# Nanobody mutations against exodeoxyribonuclease 7 small subunit

Target, exodeoxyribonuclease 7 small subunit from Actinomycetes: MADEKPSYEQARAELAEIVAKLESGGVPLAESMQLWKRGEELAARCQEELDGARQLIDEARQQSQTGGEPPADLGQPSAEPLA

Starting nanobody and first reference, numbered sequentially: QVQLVESGGGSVQAGGSLRLSCAASGNTSGIFIMGWFRQAPGKEREGVAALSTILDKTYYADSVKGRFTVSLDNAKNTVYLQMNSLKPEDTALYYCAAGGSFVIKEFASEGLYDYWGQGTQVTVSA

Folding the sequences together gives this model.
């Protein structure tokens, strides 16, 4: 059976369990180091998923709005940071 | 590369309320803890409250539990400290701080935080 990547919800749940174990203070050193490494991976993944989801939502809202409005300024180079 | 700007400080009478804000700007990738510290005149800086930016976990100093609430607005990268039932001993310079630890039970350890604001003054008169 092939391992599947965890969903955001599974990654967040695993991270929460890792945090609880590390905060308990009862974990042997070698296991603690493995949990820290895994926790770092999961935390970064959770943050990337949250950032990506926010961006997709923003893009979807823009696409649904941009279909109806021809802005006068977009045809000319008037503001570089707005591209 | 994270800049933290606190606001909302001021003077209030005992029993009053204030809400502090801390806006984070720059590259916040890898910031997993945000929190508040305070330093009263002649005292060492102490941790007040902190939250995880990716788990719904918060921690408070015993002296502020039940009176202060820390919260995060992810859309604005802004952390808040709602301070109710203020006492004169809450008078201090309040600092916002941010760091990369995803384990935040020891939130009062300054070593968890890589970025610090300049502070906002809170003065509570009797």
């Amino acid at each position: 059976m092939a391992d599947e990547k965890p969903s955001y919800e599974q990654a967040r749940a695993e991270l929460a369990e890792i945090v609880a174990k590390l905060e308990s203070g009862g974990v042997p050193l070698a296991e603690s180091m493995q949990l820290w490494k895994r926790g770092e991976e999961l935390a970064a993944r959770c943050q990337e998923e949250l950032d990506g989801a926010r961006q997709l939502i923003d893009e979807a809202r823009q696409q649904s709005q941009t279909g109806g409005e021809p802005p006068a300024d977009l045809g000319q180079p008037s503001a570089e940071p707005l591209a | 590369q994270v800049q933290l700007v606190e606001s909302g400080g001021g003077s209030v009478q005992a029993g009053g309320s204030l809400r502090l804000s801390c806006a984070a700007s720059g590259n916040t990738s890898g910031i997993f803890i945000m929190g508040w510290f305070r330093q009263a005149p002649g005292k060492e800086r102490e941790g007040v409250a902190a939250l995880s930016t990716i788990l719904d976990k918060t921690y408070y100093a015993d002296s502020v539990k039940g009176r202060f609430t820390v919260s995060l607005d992810n859309a604005k990268n802004t952390v808040y400290l709602q301070m109710n039932s203020l006492k004169p001993e809450d008078t201090a310079l309040y600092y916002c701080a941010a760091g990369g630890s995803f384990v935040i039970k020891e939130f009062a350890s300054e070593g968890l935080y890589d970025y610090w604001g300049q502070g906002t003054q809170v003065t509570v008169s009797a």

All structures and outcomes here are computed, not measured in experiments.

## CDR1 and the neighboring loops

Problem 1. Binder G30 hydrogen-bonds through its backbone to target Q47. True or false: G30Q would outperform the reference.

Solution. False, it is predicted to underperform. Position 30 loses steady contact, and binder T28 and I31 lose their backbone bonds to Q47. New packing of binder N74 and N77 on target L50 and R54, respectively, does not compensate. Glycine probably permits a loop shape that glutamine disfavors.

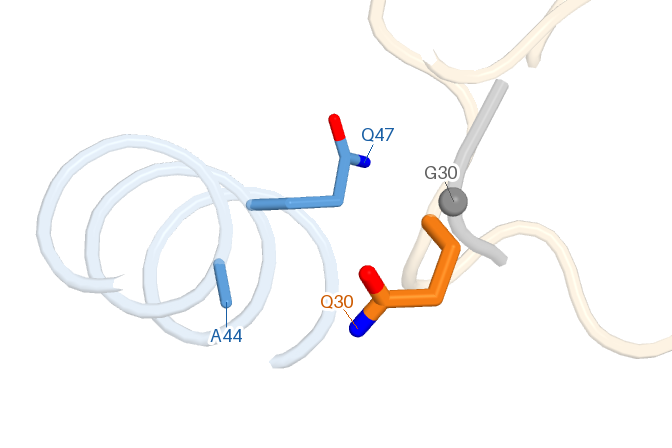
G30Q near target A44 and Q47, with the old side chain gray, the new one orange and target residues blue. Throughout, dashed lines are the polar contacts of just the one model drawn; only those that persist from model to model count as bonds in the text.

Problem 2. Binder D56 forms a salt bridge with target R12, while binder K105 hydrogen-bonds to and packs against target E23. Is D56Y+K105H bad news for binding?

Solution. Yes, predicted binding suffers badly, and no reliable pose emerges. Replacing two charged side chains with rings may disrupt both sites, but their effects cannot be separated.

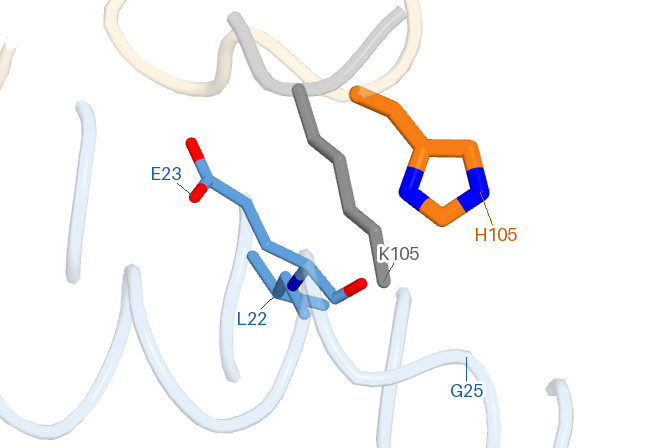
K105H near target L22, E23 and G25.

Problem 3. Binder I31 makes a backbone hydrogen bond to target Q47, and binder L55 rests on target L15, A16 and V19. Could I31A+L55F cost the binder some grip?

Solution. Yes, the predicted grip loosens sharply, leaving the pose uncertain. Phenylalanine may be too bulky for this patch, or alanine may leave CDR1 less supported.

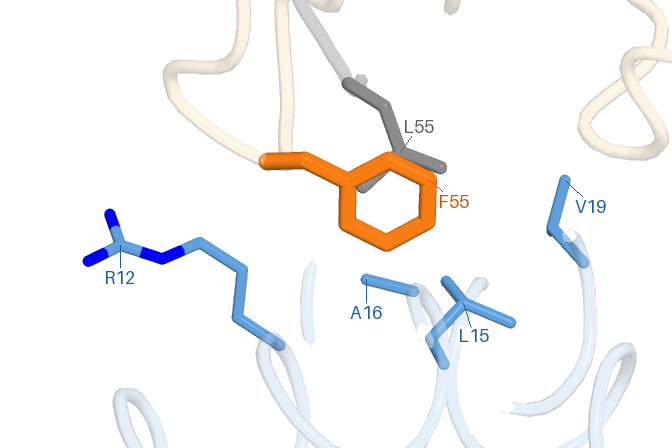
L55F near target R12, L15, A16 and V19.

Problem 4. Binder L55 covers that same nonpolar patch, while binder I104 only grazes target E23. Is L55R+I104D worth making?

Solution. Probably not; binding is predicted to fall steeply, with no dependable pose. Arginine brings charge to a greasy surface near target R12, and aspartate could repel E23. Either might be responsible.

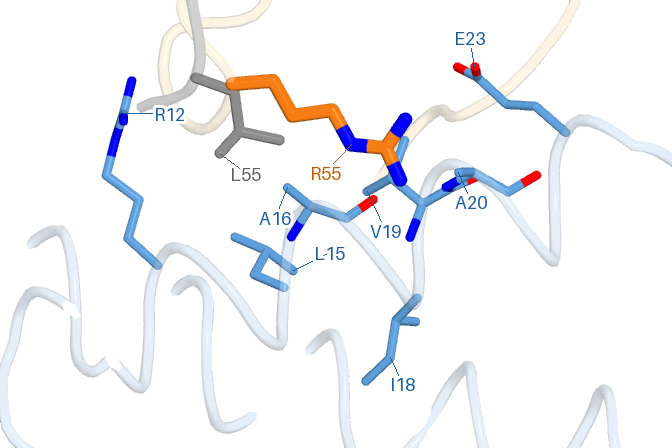
L55R, laid onto the reference pose, near target R12, L15, A16 and V19.

Problem 5. Binder S109, in CDR3, has no steady target contact. True or false: S109N would outperform the reference.

Solution. False, the two roughly tie in the prediction. Asparagine also stays clear of the target, so this polar swap apparently matters little. S109 stays.

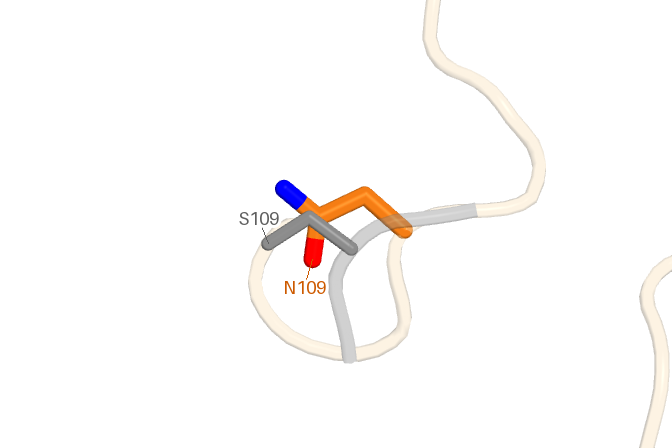
S109N, with no target residue close enough to draw.

Problem 6. Binder G30 lies in the stretch of backbone that holds target Q47. Is G30S bad news for binding?

Solution. Yes, predicted binding suffers. Binder positions 28, 30 and 31 again lose their bonds to Q47. Even a small side chain does this, suggesting that the loop needs glycine's backbone freedom.

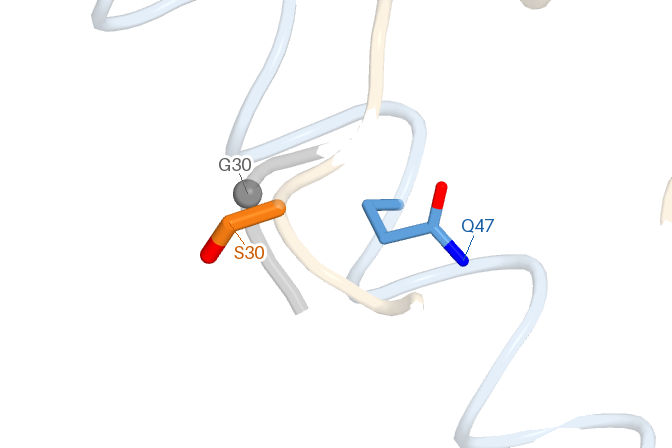
G30S near target Q47.

Problem 7. Binder S29 brushes target Q47, beside the hydrogen-bonded G30. Could S29N+G30R cost the binder some grip?

Solution. Yes, the modelled grip loosens. N29 still brushes Q47 and R30 only grazes target E40, while the same backbone bonds vanish. This fits the other replacements of G30, although S29N is not tested alone.

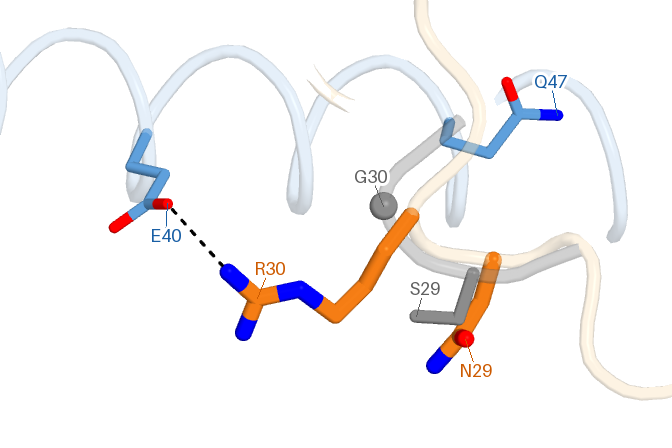
S29N+G30R near target E40 and Q47, with the reference laid onto the new pose.

## The nonpolar face and its rim

Problem 8. Binder F32 packs against target A43 and Q47. Binder I54 packs against target L15 and A43, and its backbone bonds to target R12. Is F32M+I54F worth making?

Solution. Probably not; a large drop in binding is predicted, and the pose is unreliable. Both positions stay hydrophobic, so shape probably matters, whether through the ring lost at 32 or the ring added at 54.

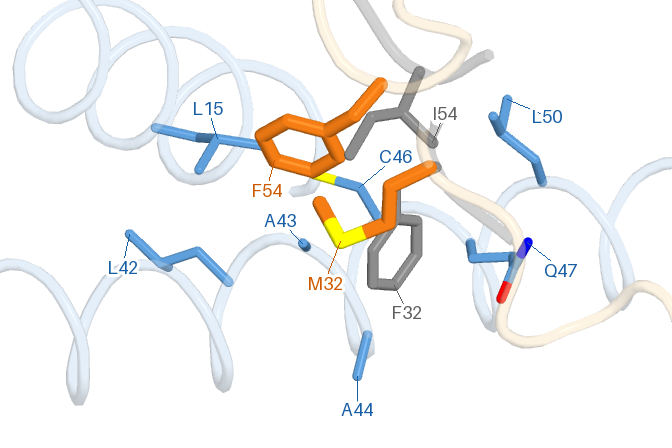
F32M+I54F, laid onto the reference pose, near target L15, A43, C46 and Q47.

Problem 9. Binder F32 lies against target A43 and Q47, and binder K105 holds target E23. True or false: F32L+K105R would outperform the reference.

Solution. False, it is predicted to do far worse, with no trustworthy pose. Leucine lacks the flat ring, and arginine keeps the charge but changes the hydrogen-bonding geometry. Either difference could matter.

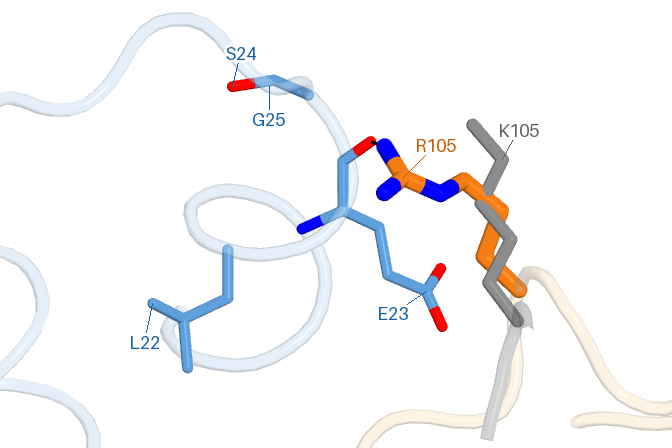
K105R near target L22, E23, S24 and G25.

Problem 10. Binder K105 packs against target E23 and hydrogen-bonds to it, including to its backbone. Is K105S bad news for binding?

Solution. Yes, predicted binding suffers. Serine still touches E23, but the hydrogen bonds disappear. Lysine's reach and terminal amine probably suit this site.

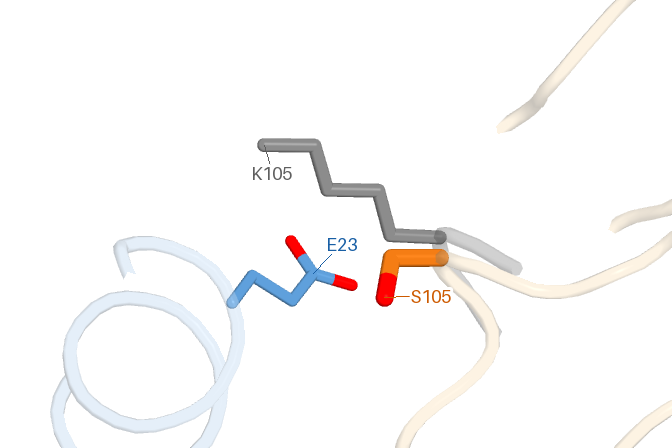
K105S beside target E23.

Problem 11. Binder S101 skims target W36, while binder F102 nestles among target L15, V19, W36, G39, E40 and A43. Could S101V+F102S cost the binder some grip?

Solution. Yes, the predicted grip weakens greatly, and no convincing pose remains. Serine would leave this largely nonpolar pocket unfilled, the likeliest explanation, though S101V may contribute.

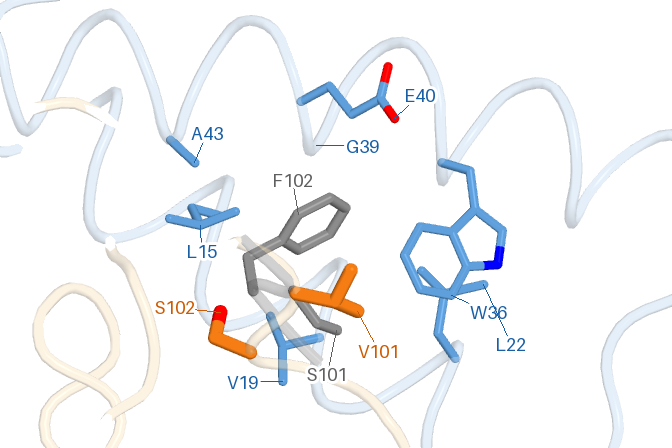
S101V+F102S, laid onto the reference pose, near target L15, V19, W36 and A43.

## Around target E23 and R12

Problem 12. Binder I33 has no steady target contact, and binder K57 only brushes target E23. Is I33A+K57Q worth making?

Solution. Probably, yes. A gain in binding is predicted, and this becomes the reference. A33 makes no steady contact and Q57 grazes target V19. Binder F32 gains packing on target A44, while binder I54 trades target A43 for Q47. The loops may settle differently, but neither mutation can be credited alone.

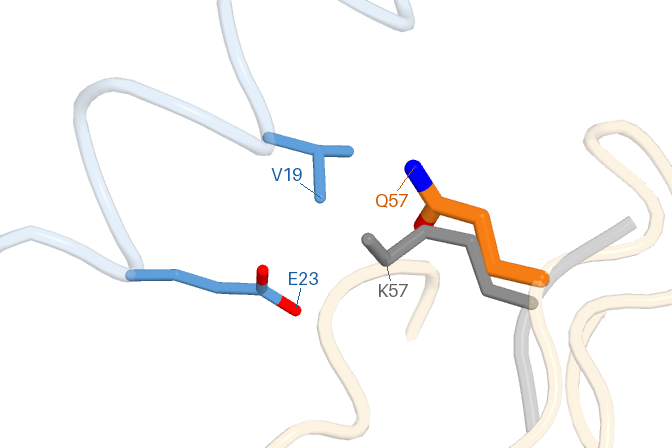
K57Q near target V19 and E23.

Problem 13. Binder Y59 hydrogen-bonds to target E23. True or false: Y59R would outperform the reference.

Solution. True, it is predicted to outperform it, and Y59R is carried forward. Arginine forms a salt bridge with E23, probably a better match for the carboxylate than tyrosine's neutral hydroxyl.

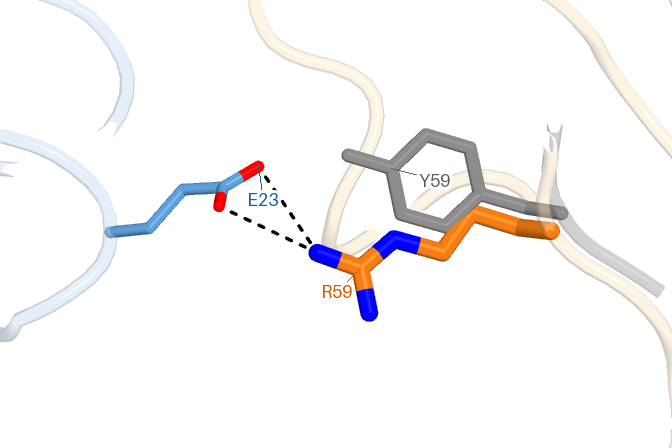
Y59R beside target E23.

Problem 14. Binder V103 packs against target L22, E23 and W36. Is V103I bad news for binding?

Solution. Yes, predicted binding suffers. Isoleucine keeps L22 and E23 and reaches target V19, but loses W36. The extra carbon seems to spoil a close fit.

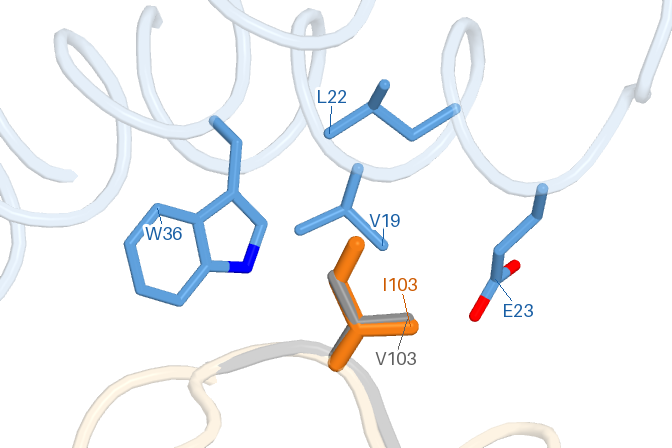
V103I among target V19, L22, E23 and W36.

Problem 15. Binder S109 still has no steady target contact in the updated reference. Could S109N cost the binder some grip?

Solution. No, the predicted grip stays about as before. Asparagine again finds no lasting partner on the target, and the reference is unchanged.

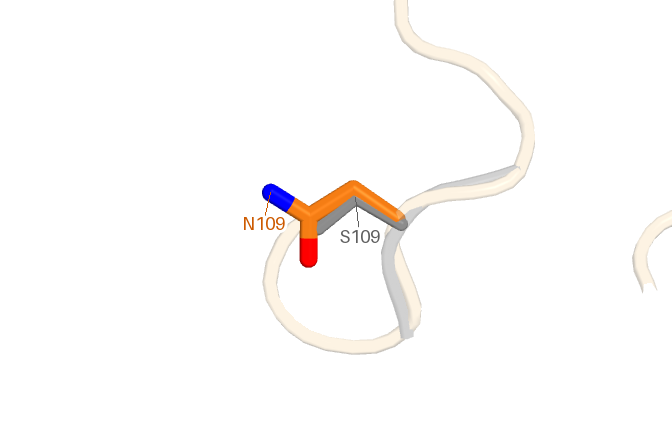
S109N, with the reference laid onto the new pose and no target residue close enough to draw.

Problem 16. Binder I54 now packs against target L15, C46 and Q47, retaining its backbone bond to target R12. Binder V103 touches target L22, E23 and W36. Is I54F+V103L worth making?

Solution. Probably not; binding is predicted to fall sharply, with no credible pose. Both side chains grow, so crowding is plausible. That fits the earlier results with F54 and I103 without showing which mutation dominates.

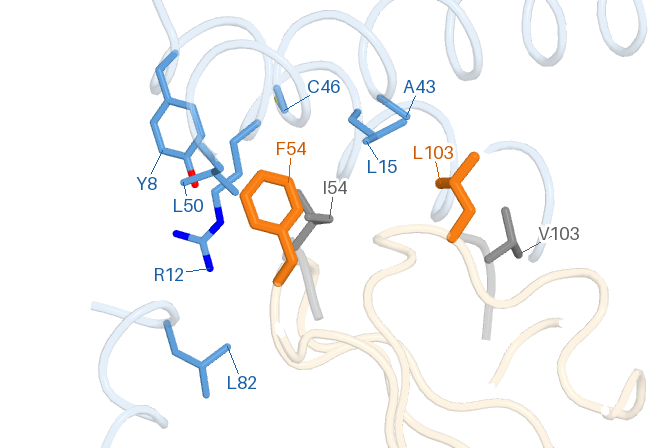
I54F+V103L, with target R12, L15, A43, C46 and L50 among the residues drawn.

Problem 17. Binder D56 forms a salt bridge with target R12, and binder G100 has no steady target contact. True or false: D56E+G100S would outperform the reference.

Solution. True, it is predicted to outperform it and becomes the reference. The salt bridge disappears, and neither E56 nor S100 steadily touches the target. These contacts do not explain the gain.

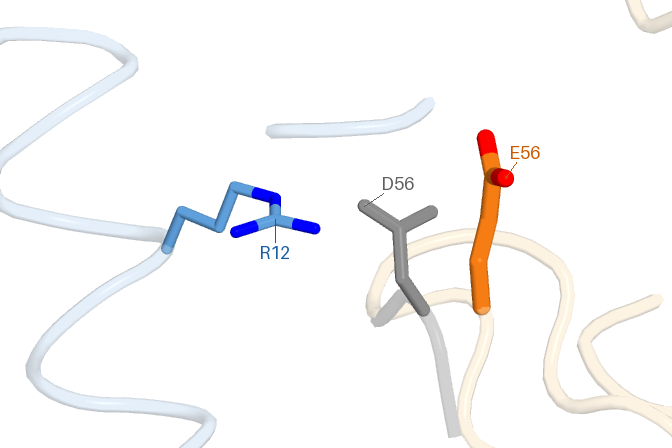
D56E near target R12.

## What the target wants

The best design carries I33A+D56E+K57Q+Y59R+G100S: QVQLVESGGGSVQAGGSLRLSCAASGNTSGIFAMGWFRQAPGKEREGVAALSTILEQTRYADSVKGRFTVSLDNAKNTVYLQMNSLKPEDTALYYCAAGSSFVIKEFASEGLYDYWGQGTQVTVSA

Its predicted binding is far better than the starting nanobody's, and its modelled interface is confident.

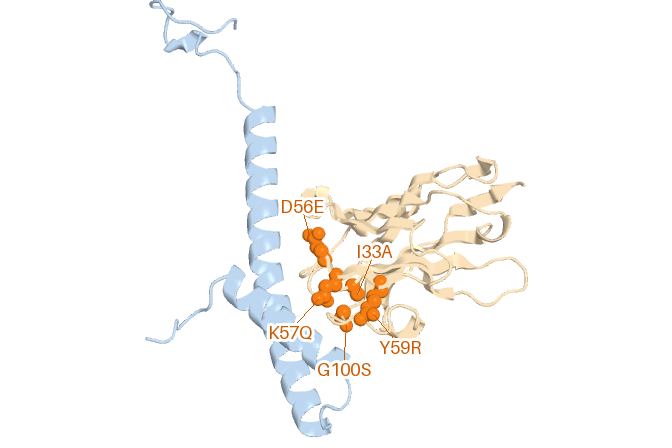
The final complex, with the target pale blue, the binder pale orange and side chains that differ from the start as orange spheres.

The predictions favor closely fitted hydrophobic side chains against the target's helices. Binder F102 fills the pocket lined by target L15, V19, L22, W36 and A43, with a compact valine beside it at 103. Binder F32, I54 and L55 extend the packing, although these, like F102, are only changed in paired mutations.

At the rim, they favor arginine at binder 59 and lysine at 105 to engage target E23, and glycine at binder 30 to preserve CDR1's backbone bonds to target Q47. In the final model, the backbones of binder I54 and L55 hold target R12, so a salt bridge from position 56 appears dispensable. Binder framework residues N74 and N77 hydrogen-bond to target R54.

The predictions argue against replacing binder G30, shortening K105 to serine or enlarging V103. Less directly, they discourage extra bulk at binder 54 and 55, charge at 55, and loss of the rings at 32 and 102.